User: What is the target, and where does the binder sit on it?

Target sequence: MPTSASTHRPEDLLTRLRSANADADAKLKALREVKNQIIGNRTKKLSYIKLGAVPAVVSVLAATADDCSSVLVQSAAALGSFACGFEAGVQAVLRAGAFPHLLRLLSNSNGKVVSQLI

Starting nanobody (VHH): QVKLQESGGGLVQPGGSLRLSCASSVPISSFQFIGWYRQAPGKQRELVAGILRGFGTRYADSVKGRFTISRDDAKNTVFLQMNSLTTEDTAVYYCNAKRIIRGRNYDYWGQGTQVTVSS

The predicted pose of the binder on its target:
Amino acid sequence: MPTSASTHRPEDLLTRLRSANADADAKLKALREVKNQIIGNRTKKLSYIKLGAVPAVVSVLAATADDCSSVLVQSAAALGSFACGFEAGVQAVLRAGAFPHLLRLLSNSNGKVVSQLI
Amino acid sequence: QVKLQESGGGLVQPGGSLRLSCASSVPISSFQFIGWYRQAPGKQRELVAGILRGFGTRYADSVKGRFTISRDDAKNTVFLQMNSLTTEDTAVYYCNAKRIIRGRNYDYWGQGTQVTVSS
């Protein structure tokens, strides 16, 4: 199953996140893969940060409609994974302007989060 | 049941200070967000200061440098120190906390405490 190796290149994933043509499913898959690659991996976190991954994820979070809760949740989860136990990640997330968008999720998505669970 | 109880509001002259407290019936560490909102008559409720778990604090531009949010985890209490108050700070101040439990968002509000800045 090595056929996915080229589609998991960091620059290809970020191209999908930045693309106006990518639908929600494509963005969701890219967010999950970025998150999977960076969990527990400081080198990958730094590499993705240098590629501009954090602003790209914040832009997805900011631009995603409230009714697309899976993309919103995975965007927030990816930002949390960049920040987890990693001061440079925390700084990158804050510099990208994530705070008001993360707060919007905590304030506005109760019904949408509940919908996703039911 | 989560309960938030504010205290410390009152009447103060311009240039004065007040310290608001918000006591929580559960540990502050259980919240993804805890902070202060305010609502002046005829206006929308607005964020004043907040702590987002893992991401630090944010202040409204109008209070930055004058207000300080802090927490005492041992006392389950969050504070808002308000210095250099102006009449524009007159509002009801609300403590707010948000958490996610098993993928559900929970939003808790205190009763509010009146702050009046008047000469």
């Amino acid at each position: 199953m090595p056929t996915s190796a080229s589609t998991h290149r960091p620059e290809d994933l970020l191209t999908r996140l930045r693309s106006a043509n990518a639908d929600a499913d494509a963005k969701l898959k890219a967010l999950r893969e970025v998150k999977n690659q960076i969990i527990g991996n400081r080198t990958k976190k730094l590499s993705y940060i240098k590629l501009g991954a954090v602003p790209a994820v914040v832009s997805v979070l900011a631009a995603t409609a409230d009714d697309c809760s899976s993309v919103l949740v995975q965007s927030a989860a990816a930002l949390g994974s960049f920040a987890c136990g990693f001061e440079a990640g925390v700084q990158a997330v804050l510099r990208a302007g994530a705070f008001p968008h993360l707060l919007r999720l905590l304030s506005n998505s109760n019904g949408k989060v509940v919908s996703q669970l039911i | 049941q989560v309960k938030l109880q504010e205290s410390g509001g009152g009447l103060v002259q311009p240039g004065g200070s007040l310290r608001l407290s918000c006591a929580s019936s559960v540990p502050i560490s259980s919240f993804q967000f805890i902070g202060w909102y305010r609502q002046a008559p005829g206006k929308q409720r607005e964020l004043v200061a907040g702590i987002l778990r893992g991401f630090g604090t944010r202040y409204a531009d109008s209070v930055k440098g004058r207000f300080t949010i802090s927490r005492d985890d041992a006392k389950n209490t969050v504070f808002l120190q308000m210095n250099s108050l102006t009449t524009e700070d007159t509002a009801v101040y609300y403590c707010n906390a948000k958490r996610i439990i098993r993928g559900r968002n929970y939003d808790y509000w205190g009763q509010g405490t009146q702050v009046t800045v008047s000469s």

Reply: The target is armadillo repeat-containing protein 8 from rosids, possibly a single domain of it. The site is a largely hydrophobic, helical surface that includes target Phe99, Leu102, Leu103 and Leu106. The nanobody meets it with all three binding loops: Gln32 and Phe33 in CDR1, Leu52, Phe55 and Arg58 in CDR2, and Lys98, Ile100 and Asn105 in CDR3. Numbering runs sequentially along each chain and follows no antibody scheme. All structures and outcomes here are computed, with no experimental confirmation.

User: With the starting design as the reference, what does Thr57Ile do?

Reply: Predicted binding is essentially unchanged. This CDR2 position only grazes target Phe99 with either side chain, so the more hydrophobic isoleucine seems to find nothing extra to cover. The reference changes only when a mutant beats it.

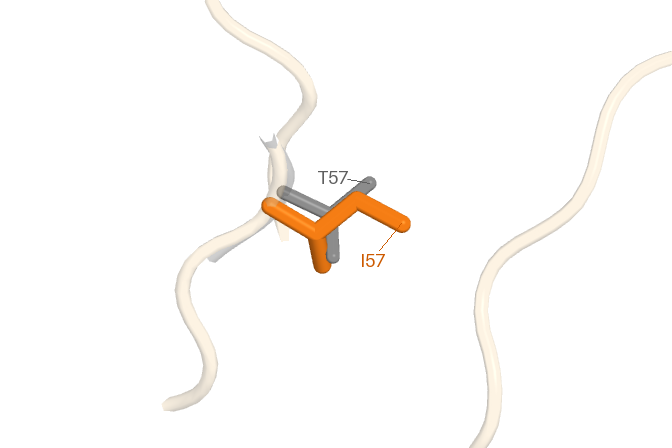
Thr57Ile, with the old side chain gray and the new one orange; target residues, blue in close-ups, are too distant to appear here. Here and below, any dashes link polar atoms that lie close in one sampled model; a bond that most other predictions lack is treated as absent in the text.

User: What about Phe33His/Arg58Phe?

Reply: The pair comes out level in the prediction and is not kept. His33 meets target Phe99 and Leu103 as the phenylalanine does, and Phe58 takes over the arginine's contact with target Phe99. Binder Lys98 loses target Leu106. Both substitutions may be tolerated, or their effects may cancel.

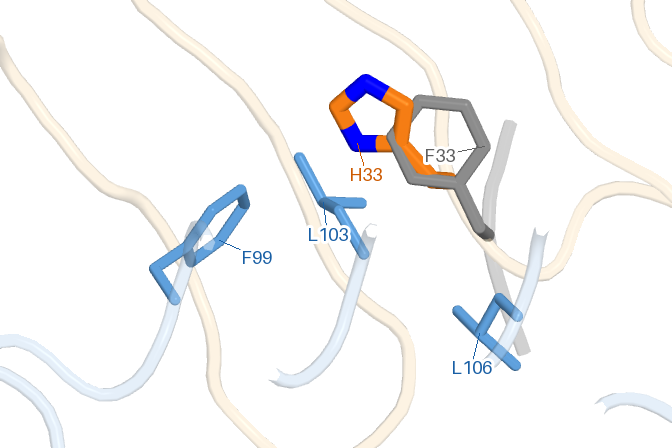
Phe33His beside target Phe99, Leu103 and Leu106.

User: And Leu52Glu?

Reply: It is predicted to weaken binding greatly. Binder Leu52 rests against target Phe99 and Leu102, whereas the mutant cannot be placed reliably on the target. A likely reason is the cost of burying a negative charge among hydrophobic side chains.

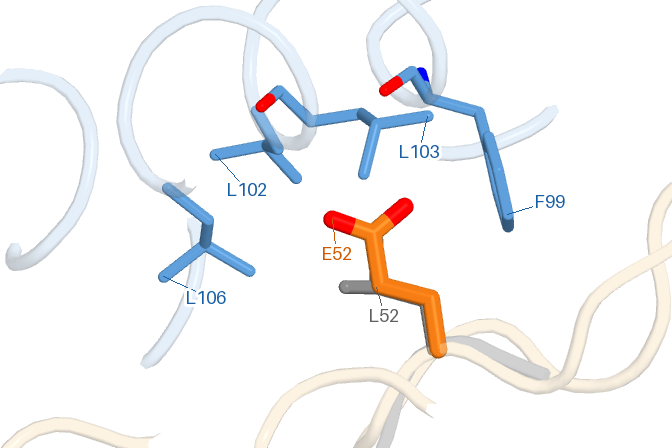
Leu52Glu laid onto the reference pose, with target Phe99, Leu102, Leu103 and Leu106.

User: How does Gly54Arg fare?

Reply: This substitution is expected to enhance affinity, and the mutant becomes the reference. The CDR2 glycine only skims target Ala83 and Val90. Arginine lies along target Leu117 and Ile118 and hydrogen-bonds to the backbone of Gln116 and Leu117. Binder Phe55 also gains target Ile118, and binder Ile100 gains target Ser115. A long side chain tipped with hydrogen-bond donors appears to suit the carbonyls at this end of the target chain.

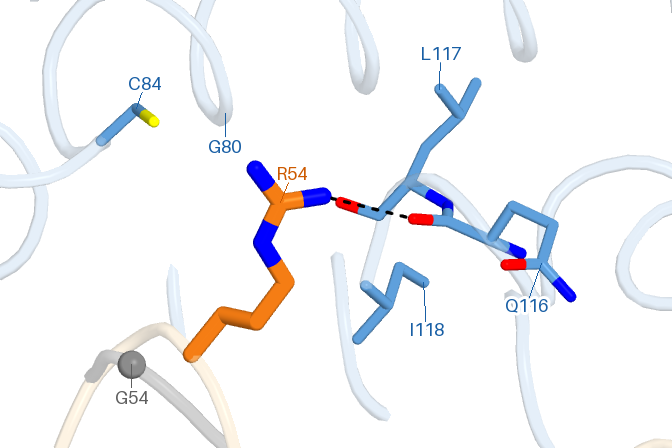
Gly54Arg with target Gly80, Cys84, Gln116, Leu117 and Ile118.

User: What happens with Gly50Ile/Ile100Leu?

Reply: The mutant falls far behind in the prediction, with no dependable binding arrangement. In the reference, Gly50 of CDR2 sits at the edge of target Phe99, and binder Ile100 contacts target Leu106, Gly111 and Ser115. There may be no room for a side chain at 50, but leucine's different branching at 100 could also contribute.

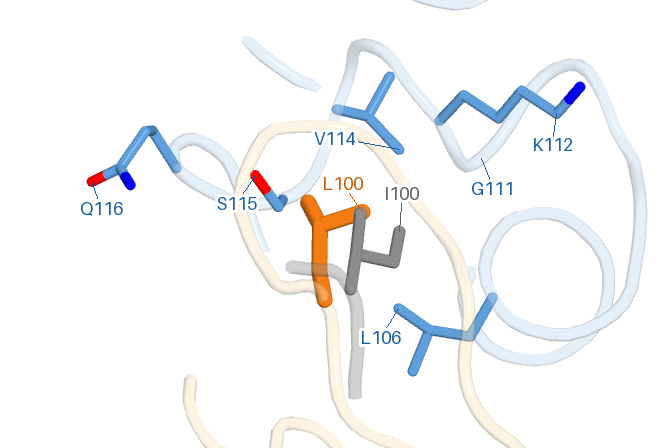
Ile100Leu laid onto the reference pose, near target Leu106, Gly111, Val114 and Ser115.

User: What does Arg53Phe do?

Reply: It is expected to hurt badly. The CDR2 arginine hardly reaches target Ile118, while phenylalanine settles against it. However, binder Arg54 and Phe55 both lose that same residue, and Arg54 loses its hydrogen bond to the target Gln116 backbone. The ring seems to gain its contact at its neighbours' expense.

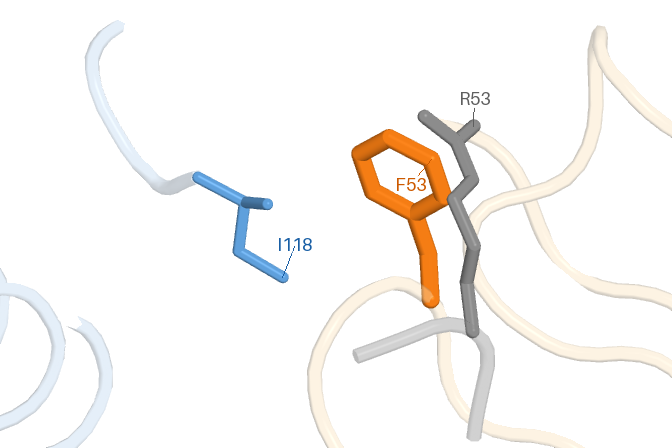
Arg53Phe next to target Ile118.

User: How about Arg58Tyr?

Reply: Tyrosine is predicted to strengthen binding, and it joins Arg54 in the reference. Both side chains contact target Phe99 and Pro100, though a flat ring may fit those rings more snugly. Elsewhere, framework Leu47 gains target Phe99, binder Asn105 gains target Ser107, and binder Ile100 trades target Ser115 for Ile118, which binder Phe55 gives up. The benefit may therefore be spread across the interface.

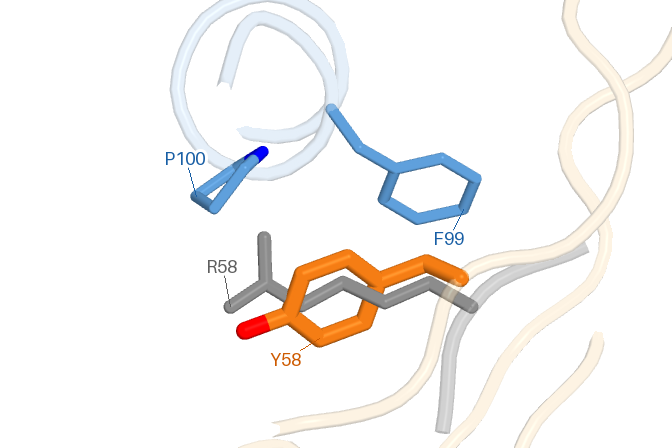
Arg58Tyr with target Phe99 and Pro100.

User: And Gly50Ile/Gly56Met?

Reply: Together they are expected to reduce affinity sharply. Both CDR2 glycines have only marginal contact with target Phe99, and the mutant finds no convincing position on the target. Ile50 is shared with the earlier pair that behaves this way, which suggests crowding there without isolating it.

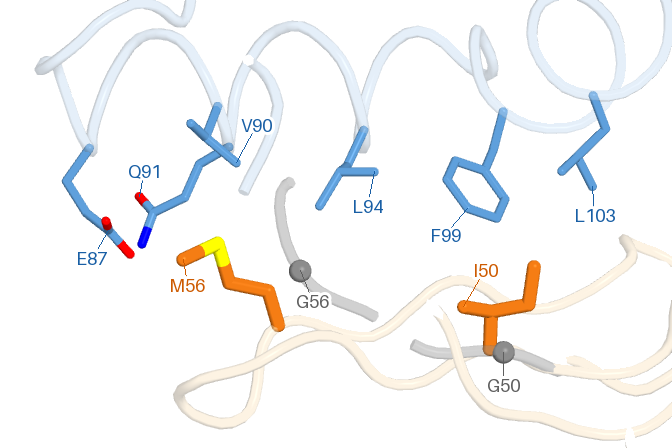
Gly50Ile/Gly56Met among target Glu87, Val90, Gln91, Leu94, Phe99 and Leu103.

User: What about Gly56Arg alone?

Reply: It comes out far behind in the prediction. Where glycine just brushes target Phe99, arginine forms a salt bridge with target Glu87. Meanwhile, binder Ile100 shifts from target Ile118 to Gly111 and Ser115, and binder Asn105 loses target Ser107. The loop may need glycine's small size or backbone freedom more than it needs a charge pair.

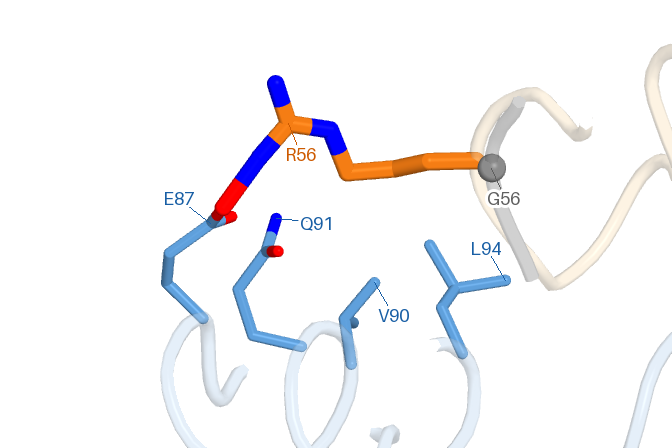
Gly56Arg with target Glu87, Val90, Gln91 and Leu94.

User: What does Gln32Phe do in CDR1?

Reply: Expected affinity stays about the same, so glutamine remains. The ring keeps target Leu106 and adds Ile118. Binder Leu52, Lys98 and Ile100 gain target Leu106, Ser107 and Gly111 respectively, but the latter two binder residues lose Leu106, and binder Phe55 loses target Ala83. Contact seems to be redistributed with no net benefit.

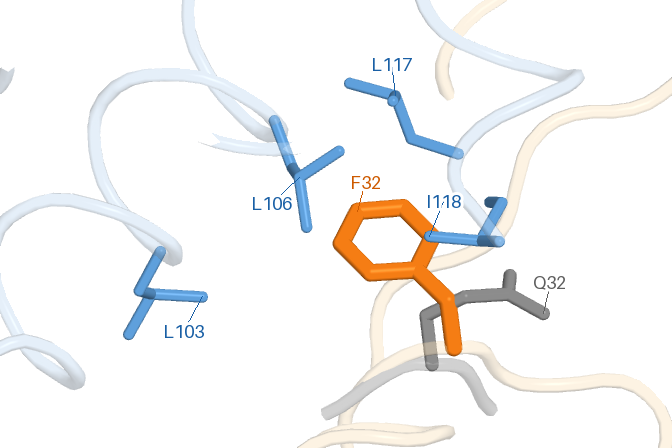
Gln32Phe near target Leu103, Leu106, Leu117 and Ile118.

User: And Ile100Trp in CDR3?

Reply: It makes no clear difference to predicted binding and is not carried forward. Tryptophan retains target Val114 and Ile118 but exchanges Leu106 for Gly111, while binder Asn105 loses target Ser107. This position apparently has room for a larger hydrophobic group without rewarding it.

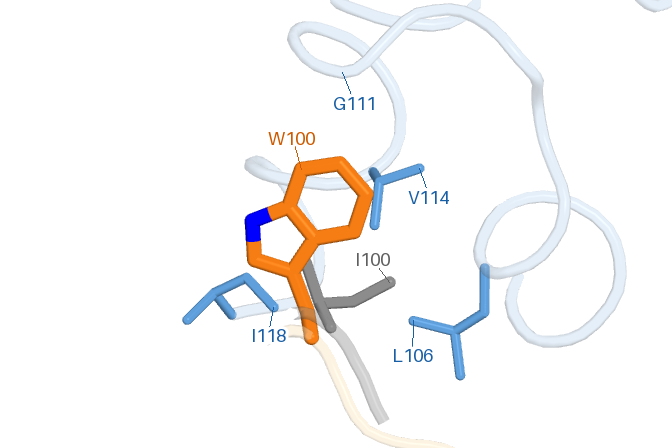
Ile100Trp with target Leu106, Gly111, Val114 and Ile118.

User: How does Tyr58Ile compare?

Reply: It is predicted to weaken binding substantially. Isoleucine still meets target Phe99 but loses the tyrosine's contact with Pro100, while binder Gln32 gains target Ile118. A side chain that branches close to the backbone may fit poorly here, although the contacts alone do not explain so large a drop.

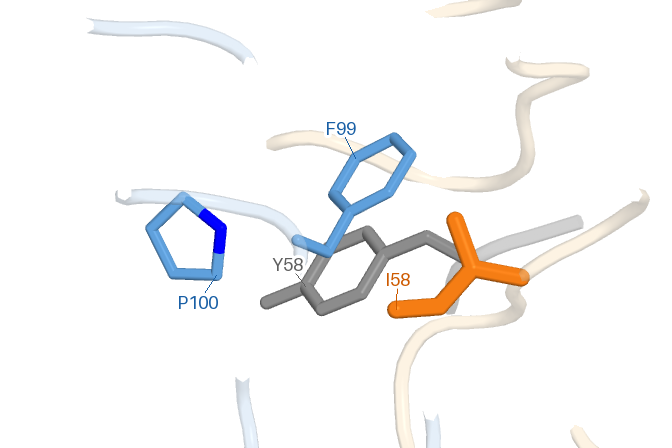
Tyr58Ile beside target Phe99 and Pro100.

User: And Tyr58Met?

Reply: Methionine is expected to hurt too, though less severely. It likewise keeps target Phe99 and misses Pro100. Its flexible, unbranched chain may be easier to accommodate than isoleucine. Tyr58 stays in the reference.

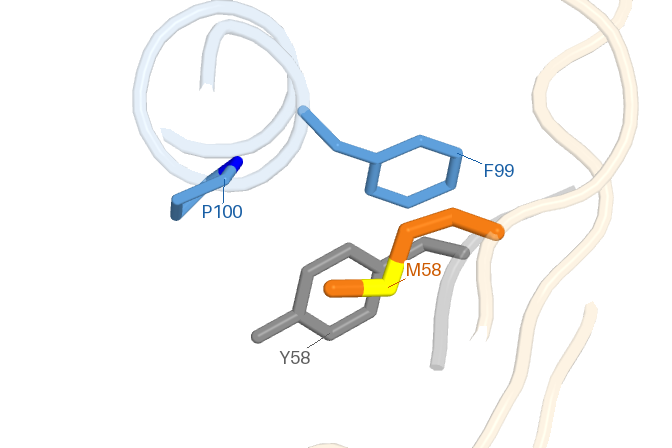
Tyr58Met beside target Phe99 and Pro100.

User: What happens with Arg54Gly/Thr57Ser?

Reply: This mutant comes out behind in the prediction. Restoring glycine removes the arginine's contact with target Ile118 and leaves a faint one with Ala83. Binder Thr57 skims target Leu94 and Phe99, and serine only Leu94. Binder Ile100 also swaps target Ile118 for Gly111, and binder Asn105 loses target Ser107. The result agrees with the earlier benefit of Arg54, though serine may share responsibility.

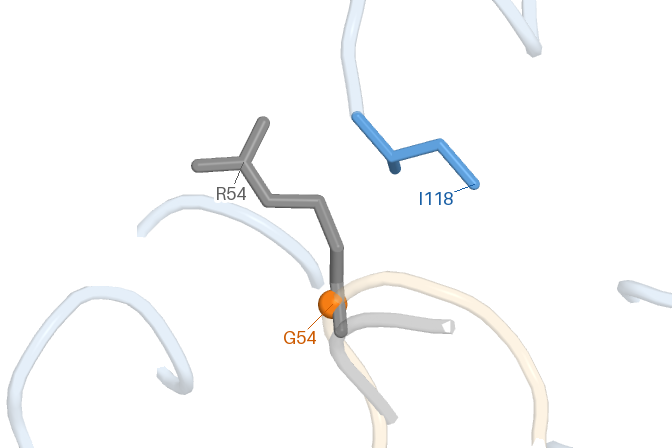
Arg54Gly with target Ile118.

User: What about Gly103Tyr/Asp107Ser?

Reply: The pair is expected to help, and both CDR3 substitutions enter the reference. Gly103 only grazes target Gly111 and Val114, whereas tyrosine leans on Ser115. Binder position 107 has no consistent target contact either way. Binder Phe55 and Ile100 both gain target Leu117, while binder Asn105 loses target Ser107 and a hydrogen bond to the Asn108 backbone. The ring could be responsible, but so could an indirect effect of removing the aspartate.

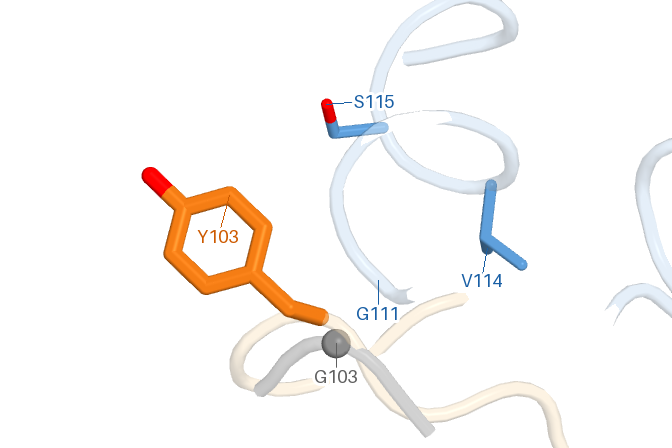
Gly103Tyr near target Gly111, Val114 and Ser115.

User: How does Arg54Trp/Ile100Val fare?

Reply: It is expected to reduce affinity greatly. In this reference, Arg54 hydrogen-bonds to the backbone of target Gln116 and Ile118; tryptophan makes only glancing contact with target Ala83, Leu117 and Ile118. The shorter Val100 keeps target Val114 but loses Leu106, Leu117 and Ile118. Binder Asn105 also loses target Leu106, and new contacts from binder Gln32 and Tyr103 apparently cannot compensate. Either substitution, or both, could drive the loss.

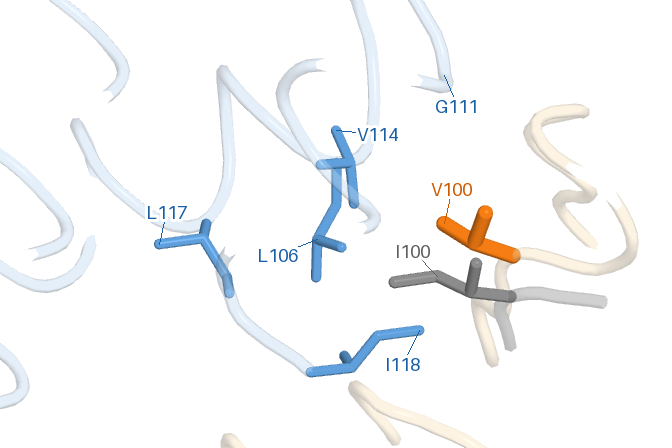
Ile100Val with target Leu106, Gly111, Val114, Leu117 and Ile118.

User: And Gly50Leu/Leu52Asp?

Reply: Binding is predicted to weaken severely, and no trustworthy complex emerges. Binder Leu52 now contacts target Phe99, Leu102 and Leu117, so aspartate would put a charge into oily surroundings, much as glutamate would. Leucine at 50 also adds bulk where glycine just reaches target Phe99. Their contributions cannot be separated.

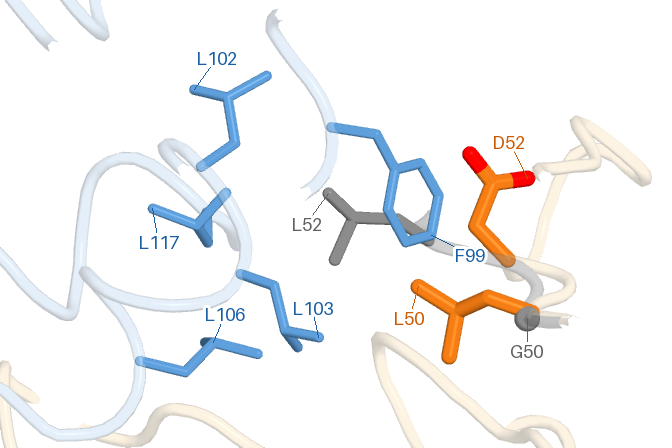
Gly50Leu/Leu52Asp laid onto the reference pose, with target Phe99, Leu102, Leu103, Leu106 and Leu117.

User: What does Tyr58Asp do?

Reply: It comes out about even in the prediction, so tyrosine stays. Aspartate contacts target Phe99 without Pro100, and binder Leu52 loses target Leu102. Isoleucine and methionine also miss Pro100 yet fall behind, albeit against an earlier reference. Neither a ring nor that proline contact therefore seems essential, and the contacts do not explain why aspartate is tolerated.

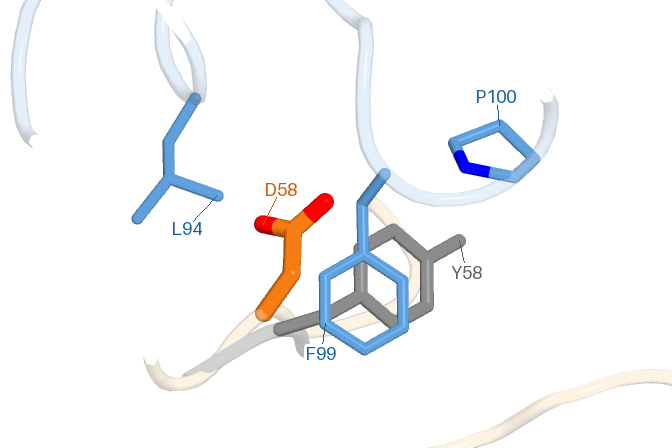
Tyr58Asp with target Leu94, Phe99 and Pro100.

User: How about Thr57Ala?

Reply: No real change in affinity is expected, and the reference stands. Both side chains lie at the fringe of target Leu94 and Phe99. Binder Gln32 loses target Leu106 and binder Phe55 loses target Leu117, at no evident cost. As with isoleucine, the side chain at 57 seems to matter little.

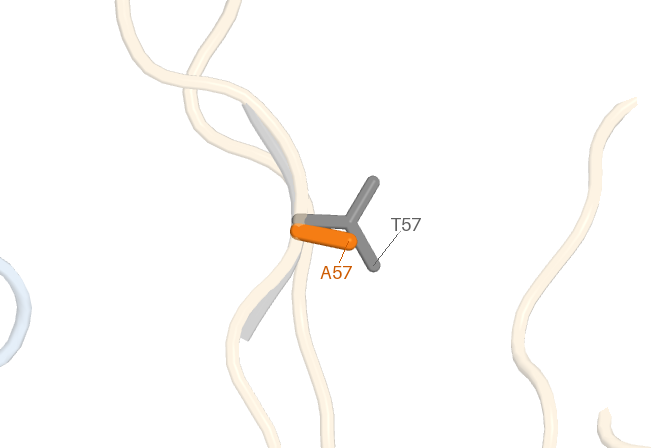
Thr57Ala, with no target residue close enough to be drawn.

User: Which design is best overall?

Reply: It is the one carrying Gly54Arg/Arg58Tyr/Gly103Tyr/Asp107Ser. It comes out far ahead of the starting nanobody in the prediction, with a confidently modelled interface.

Final sequence: QVKLQESGGGLVQPGGSLRLSCASSVPISSFQFIGWYRQAPGKQRELVAGILRRFGTYYADSVKGRFTISRDDAKNTVFLQMNSLTTEDTAVYYCNAKRIIRYRNYSYWGQGTQVTVSS

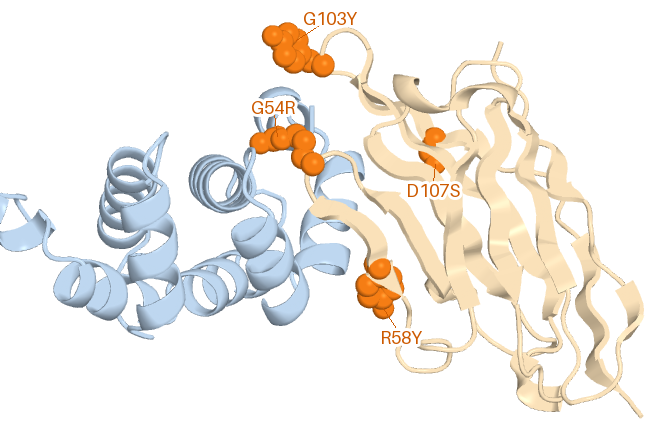
The whole final complex, with the target pale blue, the binder pale orange and the side chains that differ from the start as orange spheres.

User: So what does this target want from a binder?

Reply: The predictions favor a hydrophobic centre with backbone hydrogen bonds at its edge. Binder Phe33, Leu47, Leu52 and Tyr58 gather around target Phe99, while binder Phe55 covers a patch including target Leu79, Ala83, Val93, Leu102 and Leu117. Binder Gln32, Lys98, Ile100 and Asn105 surround target Leu106, with Asn105 bonding to its backbone.

On the binder, they favor leucine at 52, arginine at 54 to reach the backbone at the target's end, and a sizeable hydrophobic residue at 100, either isoleucine or tryptophan. Tyrosine is a good choice at 58, although aspartate does about as well. Tyr103 and Ser107 are supported only as a pair, and positions 32 and 57 tolerate the single substitutions tried.

The predictions argue against a negative charge at 52, phenylalanine at 53, arginine at 56, and isoleucine or methionine at 58. Bulk at 50 and the Trp54/Val100 combination also look unfavorable, though that evidence comes only from paired substitutions. A new contact, even a salt bridge, has to be weighed against what the neighbouring residues lose.